The target is a bacterial protein annotated as an ArsC family transcriptional regulator. Its binding site spans loops, helices and a strand, with aromatic and leucine side chains bordered by polar and charged ones.

Target sequence: MDDNEFSYELRLIHKDNPKANEVREWMKKSGLDLKRFFNTNGKVFKELNLKVRWASLSEEELLSLLESDGMLHKRPVLVGDDFVLTGFKLAEWESKLKG

The starting design is a 79-residue minibinder with two helices joined by a loop: HHHHEEEMIRLLELLLKEIIRFMREMMEDFQDYIEDVFFGGGPESEEEIEEYIEDFFEEFREAMAVLRFLLRLLRRQQQ

Backbone model:
């Protein structure tokens, strides 16, 4: 009896900031690039000058930044069996939630 | 069958709350940016300021579109 199995997980970033390996798995599952997981219009992104620095930072460095400060993380993050939705792209949400 | 409907309703309600929370954070960040520009903060050019404003409103518009989509789904589940 698996009536308790959940098909989706809504990640509450402000309570539980994801680990770098989790974001790597989300990138693989979704096909989204790393920048999609960053709050690029956010205050911390701006304060760190990440728009200018992006090309000079490695994926490992960027994942470390994201892990260290949840204010850098894009929200919401919905993790499904074979997809991840993050931020606001209507077509993506329609594709996964409308069936 | 009813189990999936209840889970979908709960998910949609949580998503709506999270989207509204993030939209409030977006507005707070926007206000901070504007205050920095006007009150002696950053050395941004007019072009950089306009790009930021355009990016902000594009993201806000997309958030509204997703919010409206989720509200329609929730309403359909309740009928």
């Amino acid at each position: 009896m698996d009536d308790n199995e959940f098909s989706y997980e809504l990640r509450l970033i402000h309570k539980d900031n994801p680990k770098a390996n989790e974001v790597r798995e989300w990138m693989k599952k979704s096909g989204l690039d790393l920048k999609r997981f960053f709050n690029t219009n956010g205050k911390v992104f701006k304060e760190l000058n990440l728009k200018v620095r992006w090309a000079s930072l490695s994926e490992e460095e960027l994942l470390s930044l994201l892990e260290s400060d949840g204010m850098l993380h894009k929200r919401p993050v919905l993790v499904g069996d074979d997809f991840v939705l993050t931020g606001f792209k209507l077509a993506e949400w329609e594709s996964k939630l409308k069936g | 069958h009813h189990h999936h409907e209840e889970e979908m309703i709960r998910l949609l309600e949580l998503l709506l709350k999270e989207i509204i929370r993030f939209m409030r954070e977006m507005m707070e960040d926007f206000q901070d940016y504007i205050e920095d520009v006007f009150f002696g903060g950053g050395p941004e050019s007019e072009e950089e300021i306009e790009e930021y404003i355009e990016d902000f409103f594009e993201e806000f518009r997309e958030a509204m579109a997703v919010l409206r989509f989720l509200l329609r789904l929730l309403r359909r589940q309740q009928q």

Every structure here is computed, and every binding outcome is inferred from those models rather than measured. Each candidate applies one or two swaps to the binder and is compared with the baseline, the best design up to that point.

## Candidate 1: E59R

The E59R variant, modelled in complex with the target, seemingly binds no differently from the baseline. In helix 2, E59 hydrogen-bonds to target N41 and forms a salt bridge with target K74, whereas arginine only rests against N41. Salt bridges to target K46 and K51 also vanish, but binder E18 gains one to target R75 and helix 1 adds contact with target L10, which may compensate.

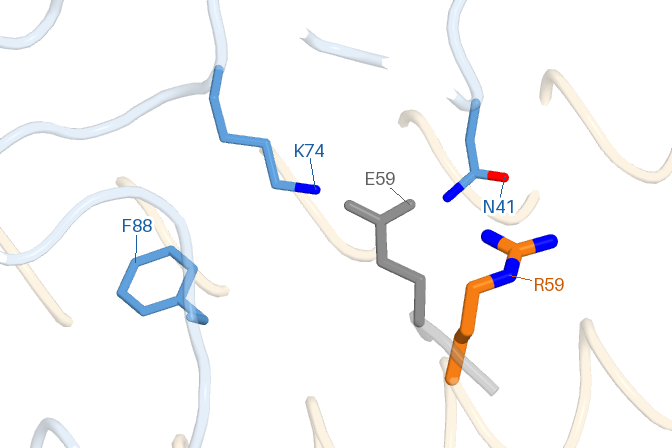
E59R with target N41, K74 and F88, showing the old side chain in gray, the new one in orange and target residues in blue. Here and below, any dashes link polar atoms that lie close in one sampled model; only those that persist from model to model count as bonds in the text.

## Candidate 2: E25Y/E51W

The E25Y/E51W mutant is predicted to bind far less avidly than the baseline. E25 in helix 1 pairs with target R75, and E51 in helix 2 with target K51. The aromatic replacements cannot form salt bridges: Y25 only grazes R75, and W51 brushes target K46. Lost charge pairing or added bulk could be responsible, at either position.

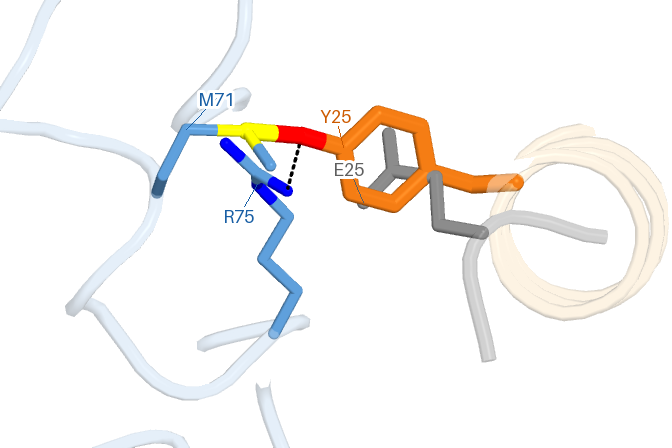
E25Y with target M71 and R75.

## Candidate 3: E62L

Once E62L is made, the predicted interaction with the target is severely undermined. E62 in helix 2 lies against target F88. Leucine might seem a natural partner for that ring, yet it finds no lasting contact. The binder shifts, losing its contacts with target K46 and K51, so the branched side chain may fit poorly here.

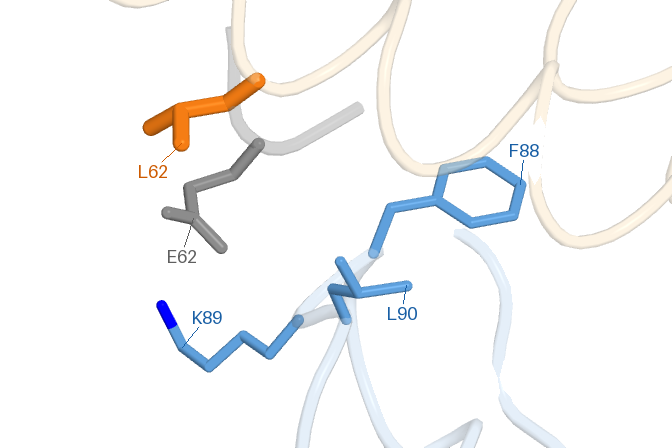
E62L with target F88, K89 and L90.

## Candidate 4: E18K

The modelled E18K variant is seemingly a weaker binder. In helix 1, glutamate touches target L12, while lysine moves to target L10. Binder A63 loses target F88, despite new contacts elsewhere with target K46 and K89. A positive charge may be unwelcome in the region of target R75, though the contacts show no direct repulsion.

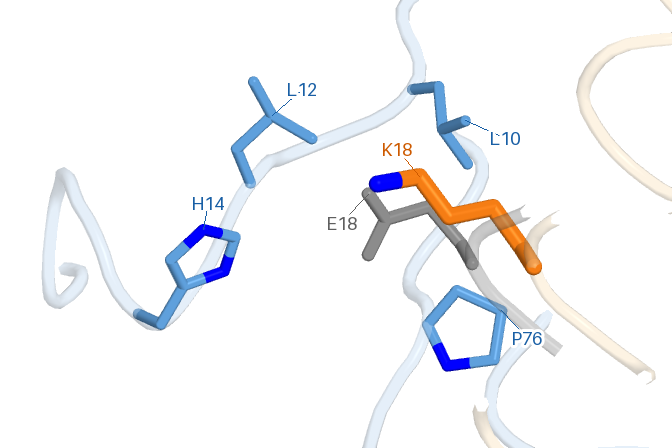
E18K with target L10, L12, H14 and P76.

## Candidate 5: D29Q/D55L

The D29Q/D55L mutant is expected to bind less avidly than the baseline. D29 in helix 1 sits against target K43 and hydrogen-bonds to its backbone, and glutamine keeps neither contact. In helix 2, position 55 only skims target N41 before and after. The lost K43 contact is the visible change, but a leucine beside polar N41 could also be costly.

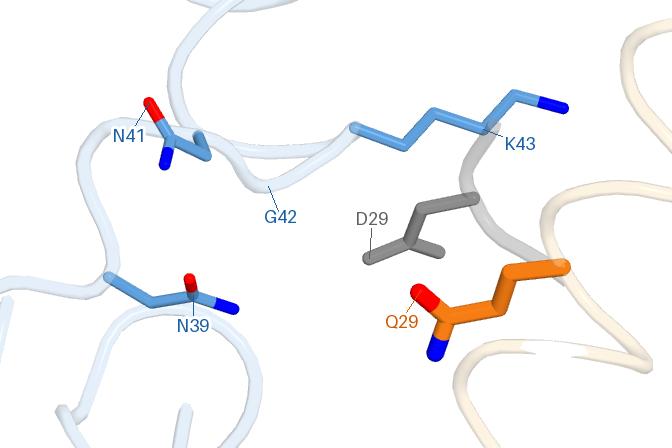
D29Q with target N39, N41, G42 and K43.

## Candidate 6: Y52F

With Y52F made, the predicted interaction is strengthened. Y52 in helix 2 hydrogen-bonds to the backbone of target N41. Phenylalanine keeps the ring but lacks the hydroxyl, and hardly reaches N41. The contacts do not explain the gain, although that bond may have held the helix in a less favorable position. Y52F enters the baseline.

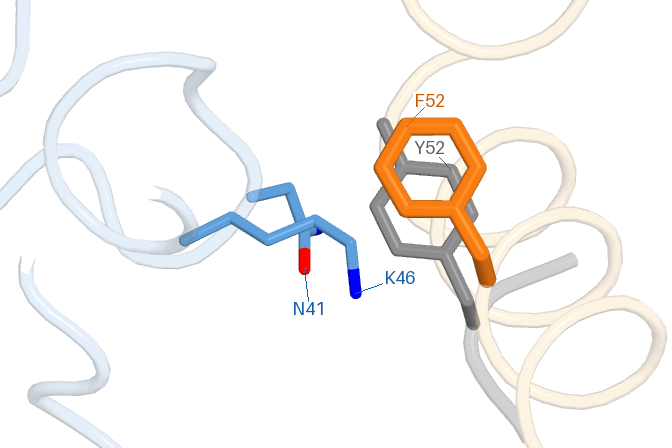
Y52F with target N41 and K46.

## Candidate 7: F69Y/L70M

Modelled with the target, the F69Y/L70M variant is seemingly a weaker binder. F69 in helix 2 covers target L90, W93, E94 and L97. Tyrosine loses W93, which the neighboring M70 now touches more fully than leucine did, and binder M8 loses target Y8. A hydroxyl may suit this largely hydrophobic patch poorly, but the methionine could share the blame.

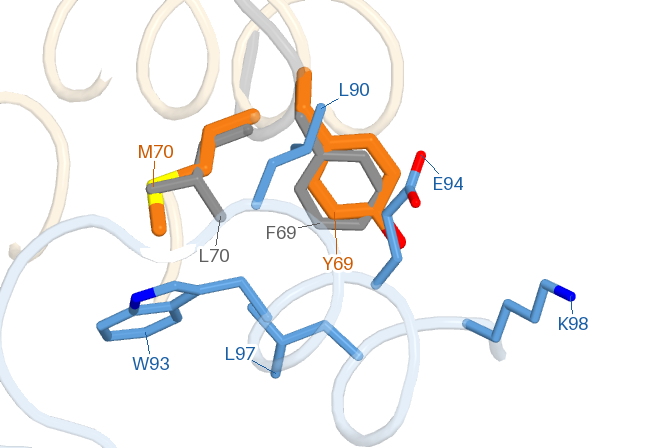
F69Y/L70M with target L90, W93, E94, L97 and K98.

## Candidate 8: F22I/L73R

The F22I/L73R mutant is predicted to bind more avidly than the baseline. In helix 1, F22 touches target N39, K74, R75 and F88. The smaller isoleucine keeps R75 and F88, gives up the others and adds P76. In helix 2, L73 simply leans on target L97, whereas arginine hydrogen-bonds to its backbone and extends along K98 and G99.

Arginine's length and hydrogen-bond donors plausibly suit the end of the target chain, but neither swap can be credited alone. The gain comes even though binder L15 loses target P76 and binder D29 loses target K43. Both swaps join Y52F in the baseline.

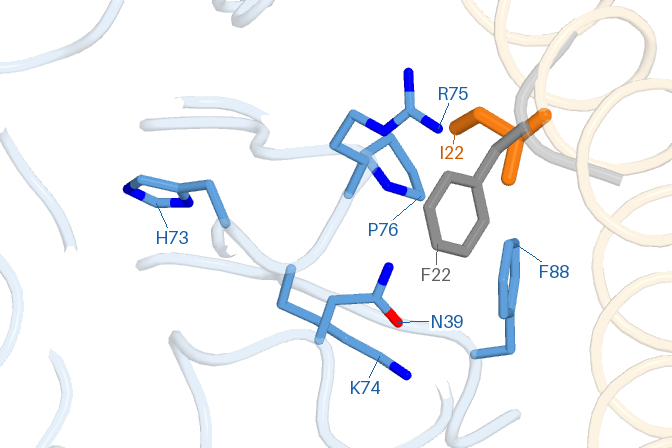
F22I with target N39, H73, K74, R75, P76 and F88.

## Candidate 9: E62A

After E62A, the modelled interaction is preserved as in the baseline. Alanine retains only a faint contact with target F88, so neither glutamate's charge nor its reach appears essential. This suggests that leucine's earlier trouble came from its shape or greasy bulk rather than from removing the acid.

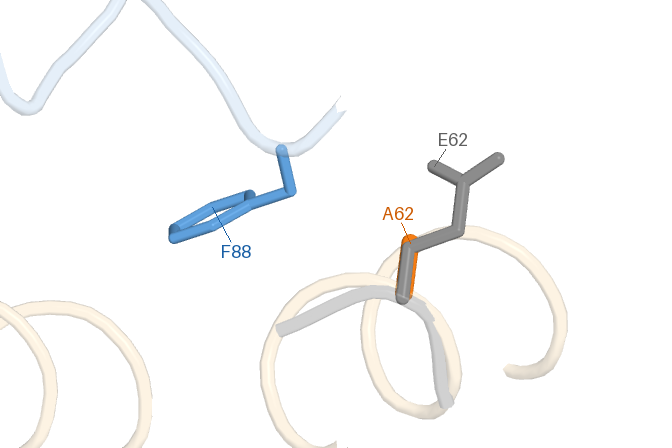
E62A with target F88.

## Candidate 10: H4R/D55G

The H4R/D55G variant is seemingly no different as a binder in the model. At the start of helix 1, H4 hydrogen-bonds to the backbone of target N4 and touches E5 and F6, while arginine moves to target D3. Glycine largely gives up D55's contact with target N41. Binder D36 gains a salt bridge to target K43 but also nears the like-charged target E47, effects that may cancel.

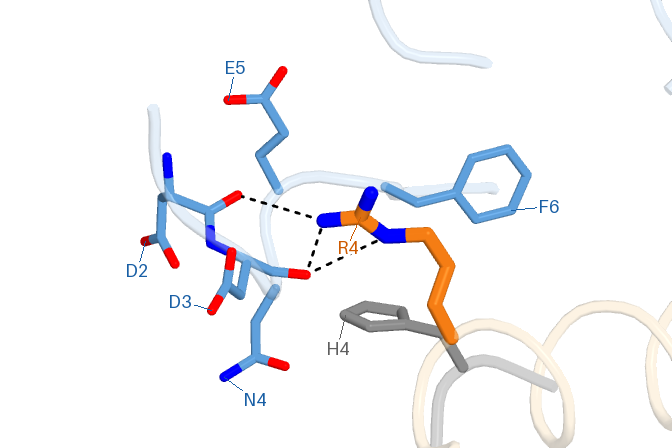
H4R with target D2, D3, N4, E5 and F6.

## Candidate 11: V66F/R73Q

The V66F/R73Q mutant is expected to bind less avidly than the baseline. V66 in helix 2 nestles against target F88, L90 and W93, and phenylalanine adds L97. Glutamine loses R73's backbone hydrogen bond and only brushes target L97 and K98. Helix 1 gains contact with target L10 and L97, while binder E7 and M8 lose target F6, and M8 also loses Y8. Crowding by the ring, the missing arginine, or both could explain the decline.

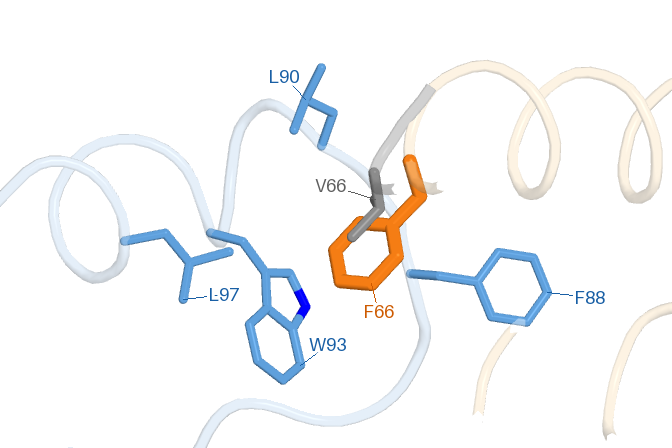
V66F with target F88, L90, W93 and L97.

## Candidate 12: H4R/E25D

Once H4R/E25D is made, the predicted interaction stays much as it was. R4 trades histidine's contacts with target N4, E5 and F6 for a hydrogen bond to the backbone of D3. The shorter D25 still forms the salt bridge with target R75, so either acid appears to reach. Binder R73 slips off target G99 without evident cost.

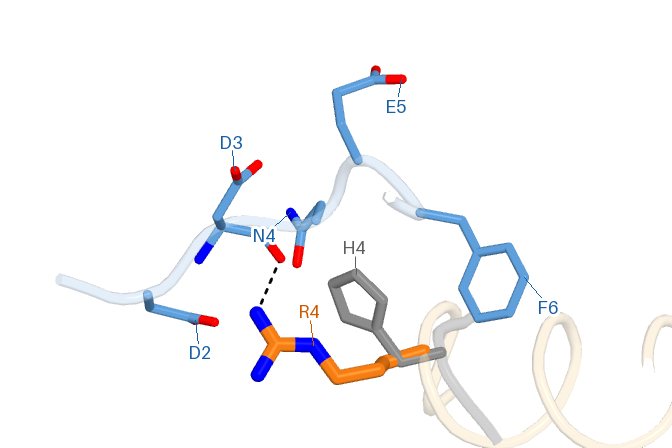
H4R with target D2, D3, N4, E5 and F6.

## Candidate 13: E7L/E44Y

The E7L/E44Y variant, as modelled, is seemingly no different as a binder. Position 7 in helix 1 touches target F6 as either glutamate or leucine. Position 44, in the binder's loop, holds no consistent contact before or after. The extra hydrophobic surface apparently finds no new partner.

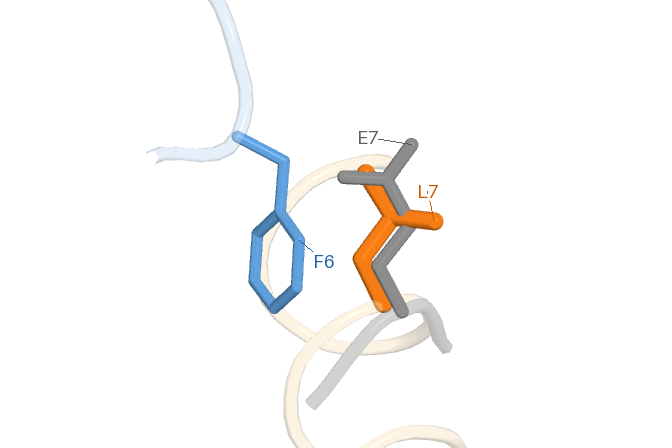
E7L with target F6.

## Candidate 14: H4Y/R21E

The H4Y/R21E mutant is predicted to bind about as the baseline does. Tyrosine gives up the hydrogen bond to target N4 but keeps E5 and F6 and adds M1. Reversing the charge at position 21 in helix 1 removes its contact with target H14, and binder E18 loses target L12. These contacts seem to contribute little.

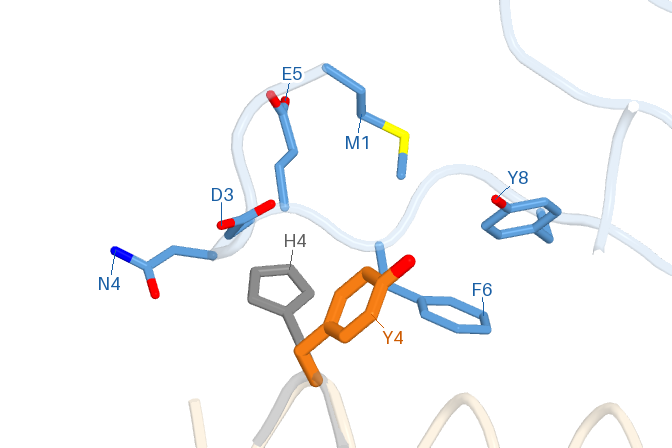
H4Y with target M1, D3, N4, E5, F6 and Y8.

## Candidate 15: H4R/R21Y

With H4R/R21Y in place, the computed interaction is preserved. R4 again hydrogen-bonds to the backbone of target D3 instead of N4, and Y21 rests against target H14 as arginine did. Position 21 thus appears to tolerate positive, negative and aromatic side chains alike.

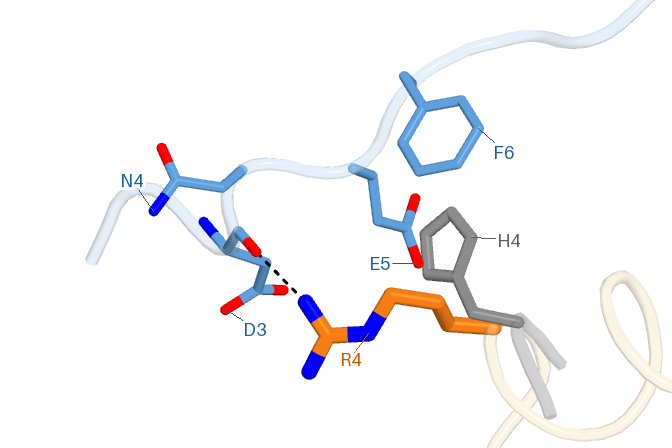
H4R with target D3, N4, E5 and F6.

## Candidate 16: I22W/E62L

In the modelled complex, the I22W/E62L variant is seemingly a far weaker binder. Tryptophan keeps target F88 but loses I22's contacts with R75 and P76, and L62 again fails to engage F88. Elsewhere the binder loses target L12, H14 and K51, while helix 1 adds contacts with target L10 and F88. Because E62L alone caused a large predicted drop earlier, tryptophan's share is uncertain.

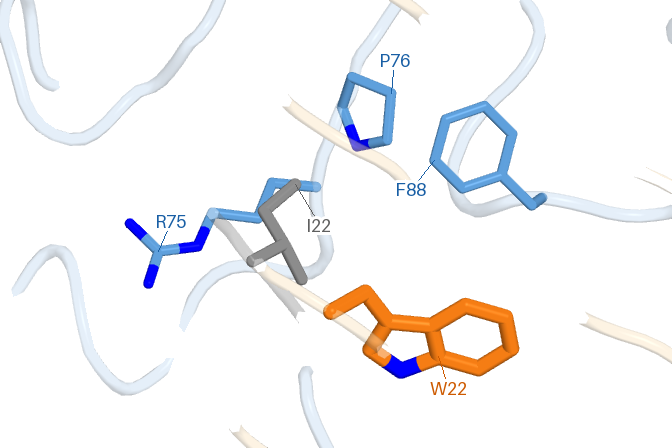
I22W with target R75, P76 and F88.

## Candidate 17: H4F/E51D

The H4F/E51D mutant is expected to bind much as the baseline does. Of histidine's partners, phenylalanine retains only target F6. The shorter acid at binder position 51 loses the salt bridge to target K51. That bridge looks dispensable, which points to Y25 or the bulk of W51 as the likelier problem in candidate 2.

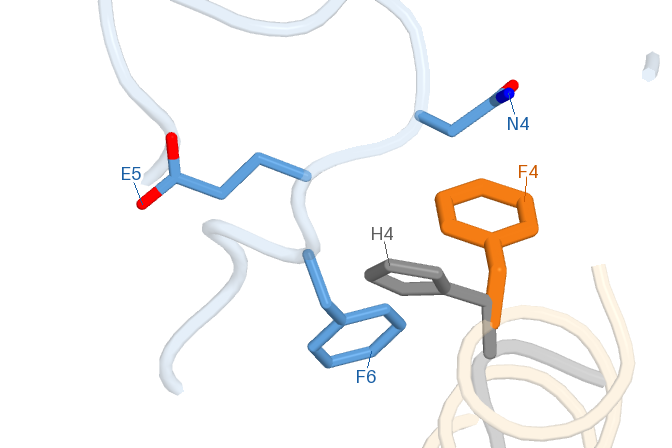
H4F with target N4, E5 and F6.

## Candidate 18: E25D/D55G

Once E25D/D55G is made, the predicted interaction remains at the baseline's level. D25 keeps the salt bridge to target R75, and G55 again has only marginal contact with target N41. Binder D29 and D32 regain target K43 with no net benefit, suggesting that this contact is not decisive.

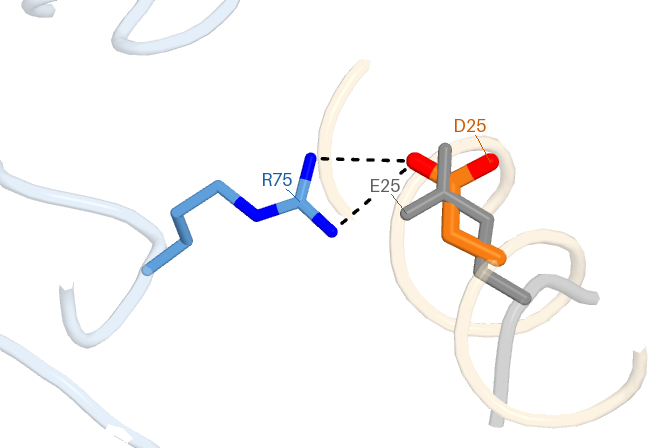
E25D with target R75.

## Candidate 19: E25D

The E25D variant, modelled with the target, is seemingly no different as a binder. Aspartate pairs with target R75 just as glutamate does. Tested alone, the swap supports the idea that this position is indifferent to the length of its acid.

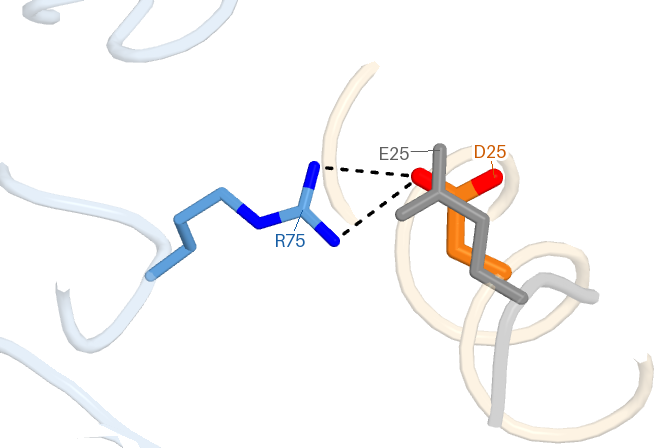
E25D with target R75.

## The resulting design

The best design overall is candidate 8, carrying F22I/Y52F/L73R. It is predicted to bind better than the starting design, with a confidently modelled interface.

Final sequence: HHHHEEEMIRLLELLLKEIIRIMREMMEDFQDYIEDVFFGGGPESEEEIEEFIEDFFEEFREAMAVLRFLLRRLRRQQQ

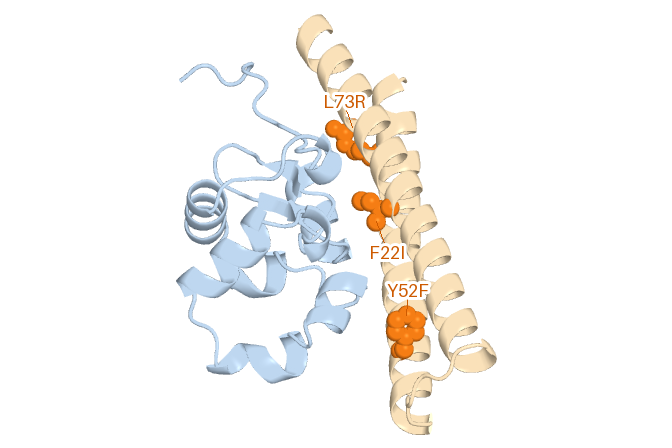
The whole final complex, with the target in pale blue, the binder in pale orange and side chains that differ from the start as orange spheres.

## What this target wants

The predictions favor hydrophobic side chains along the inner faces of both binder helices. In helix 1, M8, L11 and L15 cover target F6, Y8, L10, L78 and W93, while I19 and I22 meet P76 and F88. In helix 2, A63, V66 and F69 cover target F88, L90, W93 and L97. Of these binder positions, only 22, 66 and 69 were varied, always alongside another swap, and the results lean toward isoleucine, valine and phenylalanine respectively.

Around this core, the models favor phenylalanine over tyrosine at binder position 52, the only gain traced to a single swap. They also support arginine at 73, reaching the backbone of target L97, and either acid at 25, facing target R75. Binder positions 4, 7, 21 and 44 appear permissive, and the salt bridges from 51 and 59 seem expendable.

The clearest thing to avoid is leucine at binder position 62, where glutamate or alanine serves, followed by lysine at 18. The predictions also disfavor E25Y/E51W, D29Q/D55L, F69Y/L70M and V66F/R73Q, though only as pairs. Overall, they favor a close fit to the target's hydrophobic surface over added bulk.